# Side-chain swaps in a minibinder for a ferritin family protein

How can a small protein cover a surface that mixes acidic side chains with exposed proline and aromatic rings? It must find partners for the polar groups it buries while fitting closely around the rings. This is the problem facing a 79-residue minibinder on a ferritin family protein from Betaproteobacteria.

Target: MSEGSTQDQPINSLGVLLAHALAMETDAAERYGELADQMEMHRKADVAGIFRRLAKAEQKHLDELEEMCAEMDLPHIAPWDFKWGGESPEAIAVDRVSYQMSVKGAVLLALHHEKLAYGFYSHVANQTSDGEVRRLARQFADEELQHVAWLEEWRDKCGPDDEKPFDDPDPPLSQE

Starting binder: GLSPELERELDELKERFKGISPKMAELVEIFKELREKGRKFLIYRVAVRIYEEGIMSKEEVDEVMRELDKIVRRARRAQ

Predicted structure:
């Protein structure tokens, strides 16, 4: 409905930044947990370990955000104003948690979302007129950029076997 | 699962929305179910889909999500 949401205007309120950040970090922690579960189910322990480490890192960021927000009355953000969910085919497919996912598909999904998060925080930092918002957005962007770098290394390690969708006639528990 | 306090608040919200629209109450129940499964963010995607498929209006979806946000924020402050 509204195109004039907080995403179309500079974010100059710490509360608005933190409301977006809380949602983004929650989504990330859940996504990495789901990806780790998928990789473990298909016996990709090394990749599962990376996603577990990322899930733990996102949970730590979430805990820190919750401390910052403890005494704040955060604004409501409408569901359609969360635009970091991506519209890429890879992002859409993995958001449904499919047993047809590949190792490389999972890494590309994670990388896509980290780049969206980085882009969001970087844009906030570049556009805001509030010094505290700028400082925190830059901090969050730098953290997301580190995750981007890790995932790019893993993407570059993927070989042909990692591109092959999981072919499991006995589907995962979350599939039914 | 859900803490007893969070479950009570969600049940009260569901009952309040039953008096306005059964679909709004159903969305609260979906949130409760997703939260019990540890899926805290998935409700936002479900809410968008419900609006996009014409099941509920934007205003109805946003009103439910506003009330859910209030409940979640209270639970967050209470630890």
């Amino acid at each position: 409905m509204s195109e004039g949401s907080t995403q179309d205007q500079p974010i100059n309120s710490l509360g608005v930044l933190l409301a977006h950040a809380l949602a983004m970090e929650t989504d990330a922690a859940e996504r990495y947990g789901e990806l780790a579960d998928q990789m473990e189910m298909h016996r990709k322990a090394d990749v599962a370990g990376i996603f577990r480490r990322l899930a733990k890192a996102e949970q730590k960021h979430l805990d820190e955000l919750e401390e910052m927000c403890a005494e704040m009355d955060l604004p409501h953000i409408a569901p359609w104003d969360f635009k970091w969910g991506g519209e890429s085919p890879e992002a859409i497919a993995v958001d449904r948690v499919s047993y047809q996912m590949s190792v490389k598909g999972a890494v590309l999904l994670a990388l896509h979302h980290e780049k969206l998060a980085y882009g969001f925080y970087s844009h906030v930092a570049n556009q805001t007129s509030d010094g505290e918002v700028r400082r925190l957005a830059r901090q969050f962007a730098d953290e997301e950029l580190q995750h981007v770098a890790w995932l790019e290394e893993w993407r570059d390690k993927c070989g042909p076997d990692d591109e092959k969708p999981f072919d499991d006639p006995d589907p995962p528990l979350s599939q039914e | 699962g859900l803490s007893p306090e969070l479950e009570r608040e969600l049940d009260e919200l569901k009952e309040r929305f039953k008096g306005i629209s059964p679909k709004m109450a159903e969305l609260v129940e979906i949130f409760k179910e997703l939260r019990e499964k540890g899926r805290k963010f998935l409700i936002y995607r479900v809410a968008v889909r419900i609006y996009e498929e014409g099941i509920m209006s934007k205003e109805e979806v946003d009103e439910v999500m506003r009330e859910l946000d209030k409940i979640v924020r209270r639970a967050r402050r209470a630890q």

All structures here are computed, and every binding outcome is inferred from them without measurement.

The binder's third helix meets target Asp27, Glu30 and Pro79, while its fourth runs along the target loop bearing His76 toward Trp80. Swaps always change the binder. Each mutant is built on and compared with the reference, the best design so far.

## p.Arg73Glu

Problem: What does reversing a charge in helix 4 do?

Solution: Predicted binding is about the same, so the reference stays. Like arginine, glutamate touches target Leu74 and hydrogen-bonds to its backbone. It also sits near the like-charged target Asp73, a cost that new backbone bonds from binder Arg76 may offset.

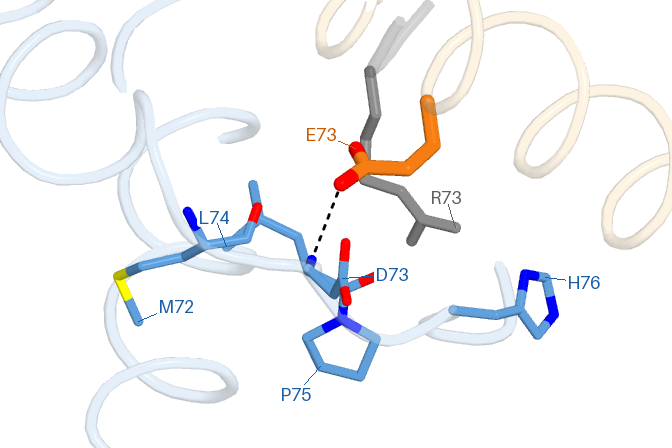
p.Arg73Glu near target Asp73 and Leu74, with the old side chain gray, the new one orange and target residues blue. Here and below, any dashes link polar atoms that lie close in one sampled model; some don't hold up in repeat predictions, and the text doesn't count them.

## p.Tyr51Ala and p.Arg73His

Problem: How do smaller side chains fare in helices 3 and 4?

Solution: The mutant ranks better and becomes the reference. Ala51 rests against target Trp80, which tyrosine only grazed, perhaps because less bulk allows a closer fit. His73 trades the Leu74 contacts for a hydrogen bond to the backbone of target Met72. Neither swap can be credited alone.

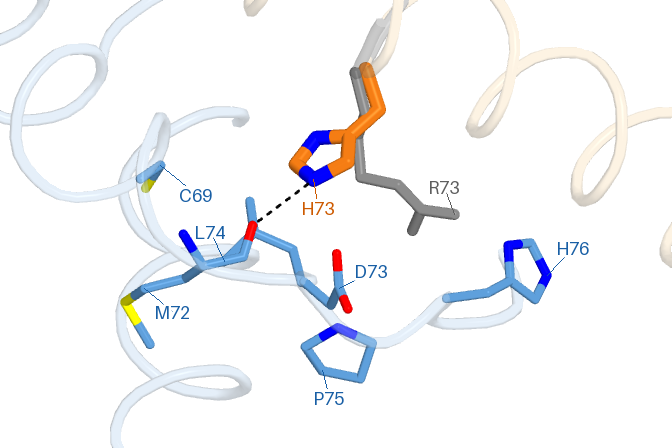
p.Arg73His beside target Met72 and Leu74.

## p.Gly38Ala

Problem: Does a methyl group matter in the loop before helix 3?

Solution: Predicted binding is far weaker. Glycine brushes target Glu30, whereas alanine brushes target Glu34 and Gln38. The binder shifts, and its Lys40 exchanges a backbone hydrogen bond to Glu30 for a salt bridge. The loop may need a conformation that glycine adopts most easily.

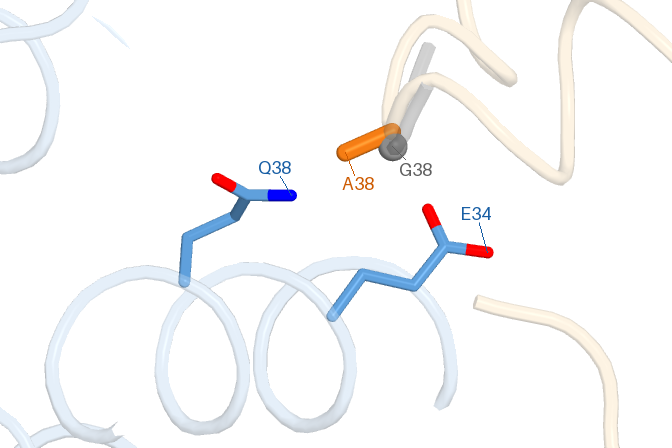
p.Gly38Ala near target Glu34 and Gln38, with the old binder laid onto the new pose.

## p.Arg45Tyr

Problem: What happens when a ring replaces a charge in helix 3?

Solution: This better predicted binder becomes the reference. Arg45, initially paired with target Asp27 and Asp95, by now only leans on target Ala91. Tyrosine lies against target Glu90, as does binder Arg49. The ring may offer a firmer surface than a flexible, unpaired arginine.

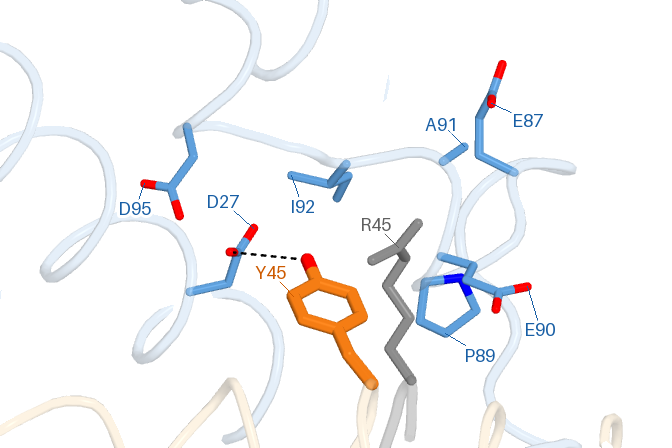
p.Arg45Tyr near target Glu90 and Ala91.

## p.Leu42Ser

Problem: How does a small polar residue do early in helix 3?

Solution: It ranks worse. Leucine has no lasting target contact, serine only skims target Glu30, and binder Arg49 leaves target Glu90. These contacts explain little, though leucine may better support the helix.

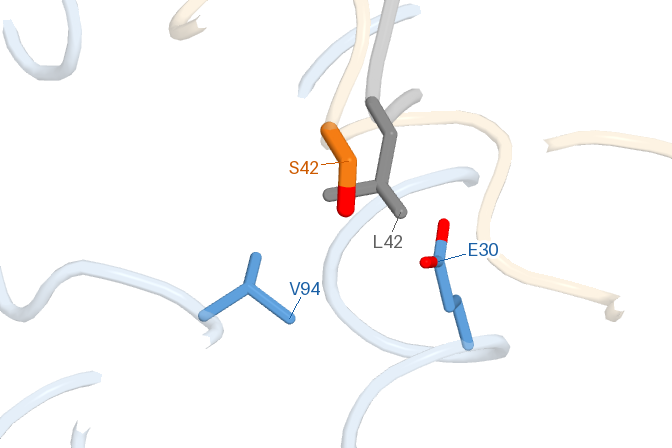
p.Leu42Ser near target Glu30 and Val94.

## p.Phe41Pro

Problem: What does proline do near the start of helix 3?

Solution: The swap is predicted to weaken binding greatly. Phenylalanine touches target Asp27 and Trp84, and its backbone hydrogen-bonds to target Glu30. Proline keeps only the Asp27 contact, and the binder shifts. Lacking both an aromatic ring and an amide hydrogen, it probably fails in both roles.

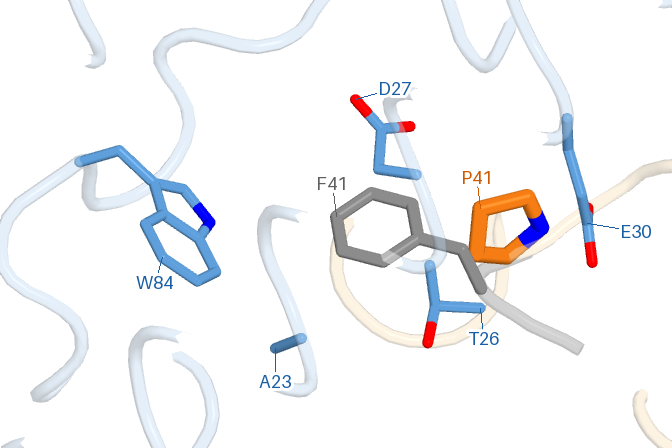
p.Phe41Pro among target Asp27, Glu30 and Trp84.

## p.Lys40Ala and p.Arg76Ile

Problem: What follows when nonpolar residues replace positive ones in helices 3 and 4?

Solution: Predicted binding is stronger, making this the reference. Ala40 gives up lysine's contact with target Thr26 but keeps the backbone bond to Glu30. Ile76 retains target Glu66 and Ala70 and exchanges Cys69 for Leu22. That hydrophobic contact may help, but the swaps are not tested separately.

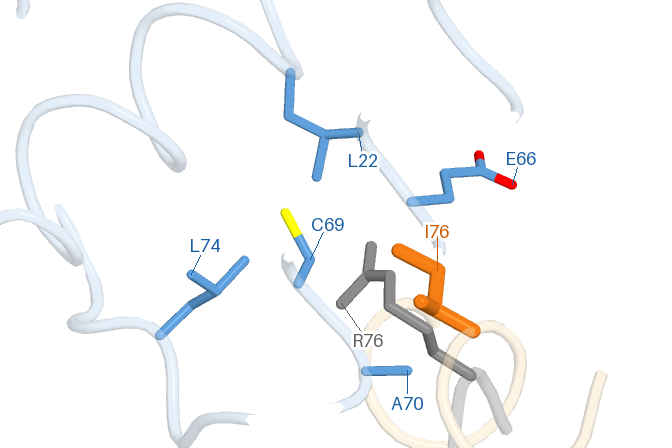
p.Arg76Ile among target Leu22, Glu66 and Ala70.

## p.Asp62Glu

Problem: Does lengthening an acid in helix 4 matter?

Solution: The mutant ranks far worse. Aspartate hydrogen-bonds to target His76 and nestles against Ala78 and Trp80. With glutamate, the binder cannot be placed reliably. The charge is unchanged, which suggests that reach and fit matter here.

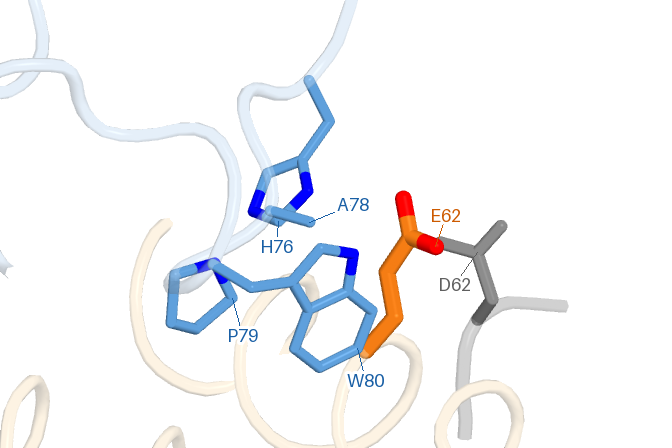
p.Asp62Glu near target His76, Ala78 and Trp80.

## p.Phe41Tyr and p.Ala47Val

Problem: How do modest enlargements in helix 3 fare?

Solution: Together they make a far poorer predicted binder. In the reference, Phe41 touches target Ala23, Asp27 and Trp84, and Ala47 meets target Pro79. The mutant's position is uncertain. Either swap could crowd the interface, and this pair cannot show which.

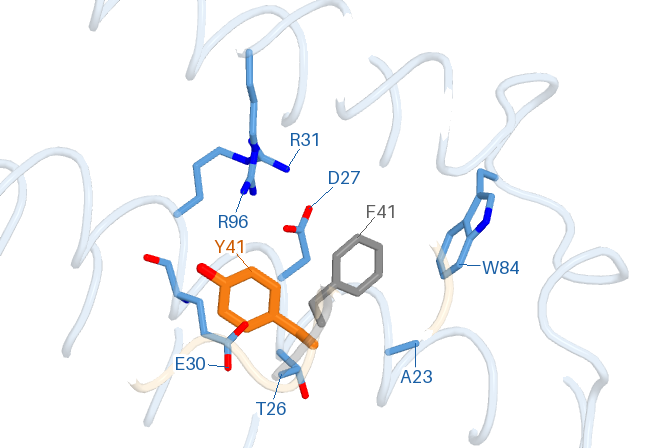
p.Phe41Tyr near target Ala23, Asp27 and Trp84, with the mutant laid onto the reference pose.

## p.Leu42Phe and p.Arg66Asn

Problem: What about a ring in helix 3 with a short amide in helix 4?

Solution: Predicted binding is much weaker, with no dependable placement. Leu42 has no regular target partner, while Arg66 lies against target His76. Asparagine may be too short for that contact, or phenylalanine too bulky for its place.

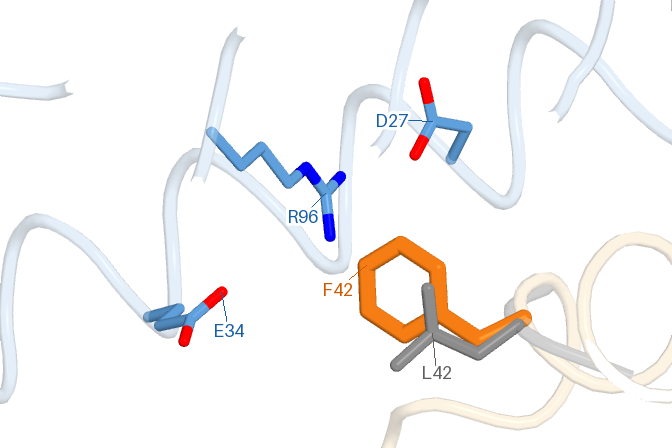
p.Leu42Phe near target Asp27, Glu34 and Arg96, with the mutant laid onto the reference pose.

## p.Arg39Trp and p.Asp62Glu

Problem: What does a loop tryptophan do alongside the longer acid?

Solution: This mutant ranks far worse, and its pose is unresolved. Tryptophan cannot reproduce Arg39's salt bridge to target Glu34, though it removes a like charge near target Arg96. Since p.Asp62Glu alone is very costly, tryptophan's effect is unknown.

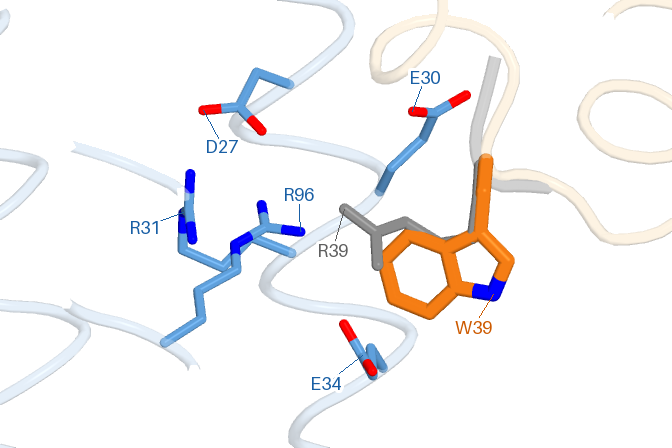
p.Arg39Trp near target Glu34 and Arg96, with the mutant laid onto the reference pose.

## p.Ala47Leu

Problem: How does a larger hydrophobic residue fare midway along helix 3?

Solution: Leucine is predicted to weaken binding sharply. Alanine's methyl group sits against target Pro79, and the mutant finds no convincing pose. There is probably too little room for leucine.

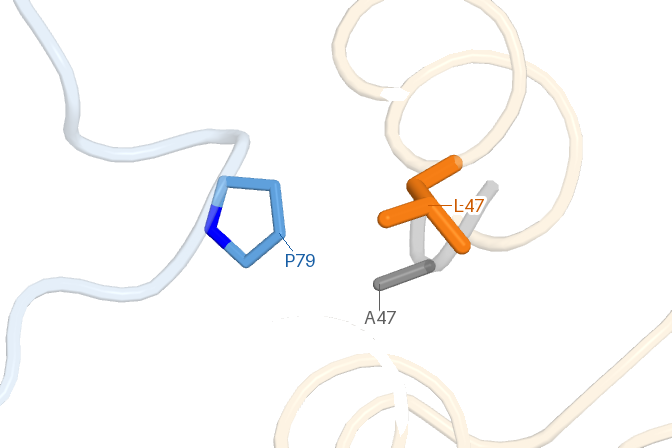
p.Ala47Leu beside target Pro79.

## p.Ala47Val

Problem: What does valine alone do at that position?

Solution: It too ranks far worse, and the alanine's fit against target Pro79 gives way to an uncertain pose. Both results suggest a tight space. Valine alone could account for the earlier result with p.Phe41Tyr.

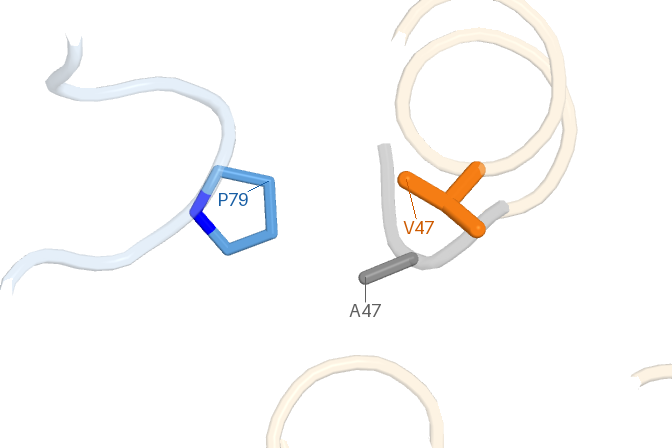
p.Ala47Val beside target Pro79.

## p.Lys58Ile and p.Asp62Gly

Problem: What happens when helix 4 loses a base and an acid?

Solution: Predicted binding is far weaker, and the binder sits differently. Ile58 keeps lysine's contact with target Trp80 and adds Glu90. Gly62 loses the bond to target His76 and hardly reaches Trp80. That loss is a plausible cause, though not isolated.

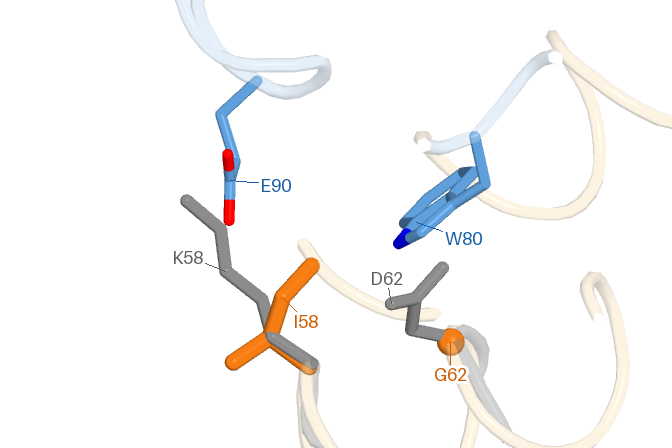
p.Lys58Ile and p.Asp62Gly near target Trp80 and Glu90, with the old binder laid onto the new pose.

## p.Asp69Ile

Problem: Can a hydrophobic residue replace another helix 4 acid?

Solution: The result is a far poorer predicted binder. Aspartate hydrogen-bonds to target His76, whereas isoleucine makes no persistent target contact. The binder shifts, and its Ile76 leaves target Ala70. The hydrogen bond probably helps position the helix.

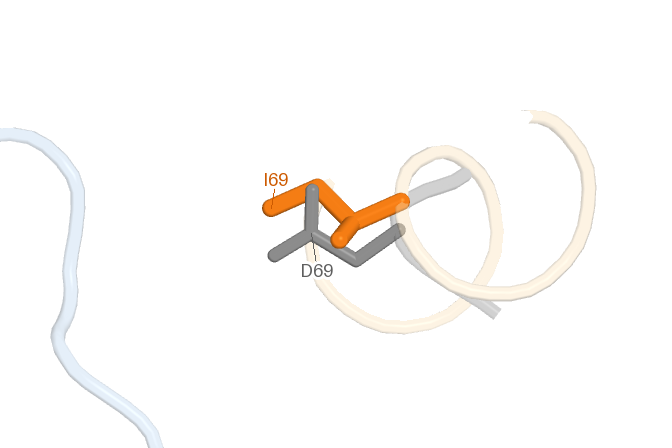
p.Asp69Ile, with the old binder laid onto the new pose and no target residue close enough to draw.

## p.Gly38Lys

Problem: How does a positive charge fare in the loop before helix 3?

Solution: It ranks much worse. Glycine's light touch on target Glu30 puts an acid nearby, yet lysine yields no trustworthy pose. As with alanine, the loop's shape may be disturbed.

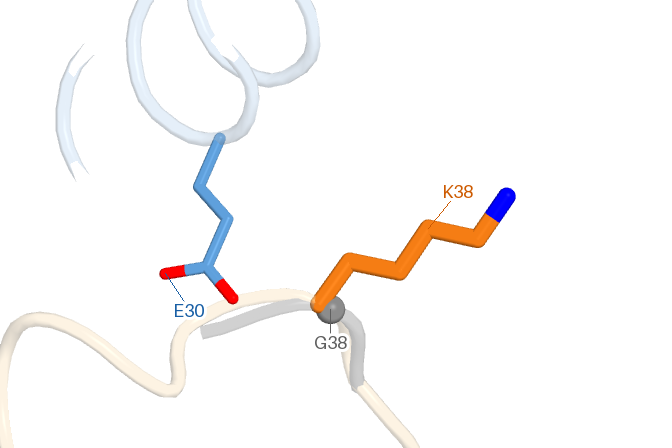
p.Gly38Lys near target Glu30, with the mutant laid onto the reference pose.

## p.Phe41Tyr and p.Tyr45Arg

Problem: What comes of adding a hydroxyl and restoring an arginine in helix 3?

Solution: Predicted binding is weaker. Tyr41 keeps phenylalanine's contacts, but Arg45 loses target Glu90 and only grazes Asp95 and His113. Binder Tyr44 also leaves target Pro79. The earlier gain from Tyr45 points to arginine as a cause, without clearing Tyr41.

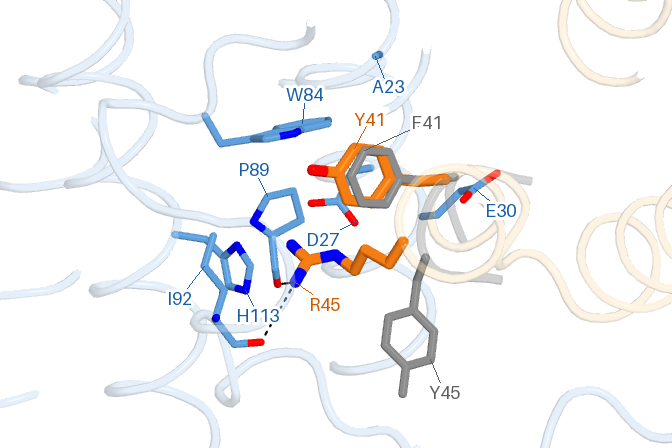
p.Phe41Tyr and p.Tyr45Arg near target Asp27, Trp84 and His113.

## What the predictions favor

The best design carries p.Lys40Ala, p.Arg45Tyr, p.Tyr51Ala, p.Arg73His and p.Arg76Ile. It ranks far better than the start, with a confidently modelled interface.

Final binder: GLSPELERELDELKERFKGISPKMAELVEIFKELREKGRAFLIYYVAVRIAEEGIMSKEEVDEVMRELDKIVHRAIRAQ

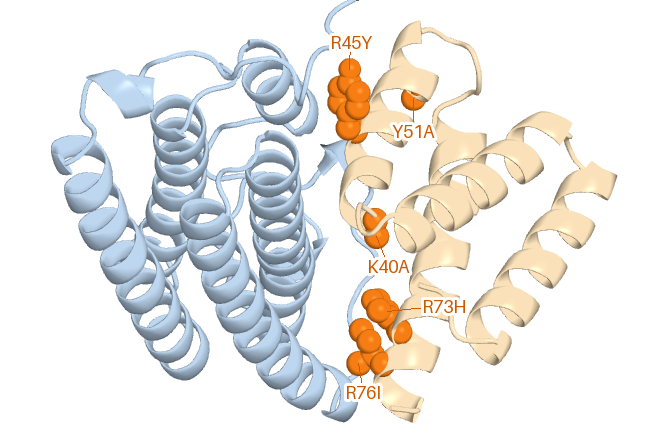
The final complex, with the target pale blue, the binder pale orange and changed side chains as orange spheres.

Around target Pro79 and Trp80, the predictions favor a close nonpolar fit, with a small Ala47 accompanied by binder Tyr44, Val48, Val61 and Met65. Target His76 calls for short hydrogen-bonding acids at binder positions 62 and 69.

Target Glu30 takes backbone hydrogen bonds from binder positions 40 and 41, while the Phe41 ring reaches target Trp84 and binder Arg39 pairs with target Glu34. Tyrosine is favored over arginine at binder position 45, against target Glu90. Binder Ile76 appears to suit target Leu22, although it is tested only with another swap.

The predictions argue against replacing binder Gly38, enlarging Ala47, putting proline at 41 or serine at 42, lengthening Asp62 and making position 69 hydrophobic. Despite this site's acidity, they favor close fit and well-placed hydrogen bonds over positive charge alone.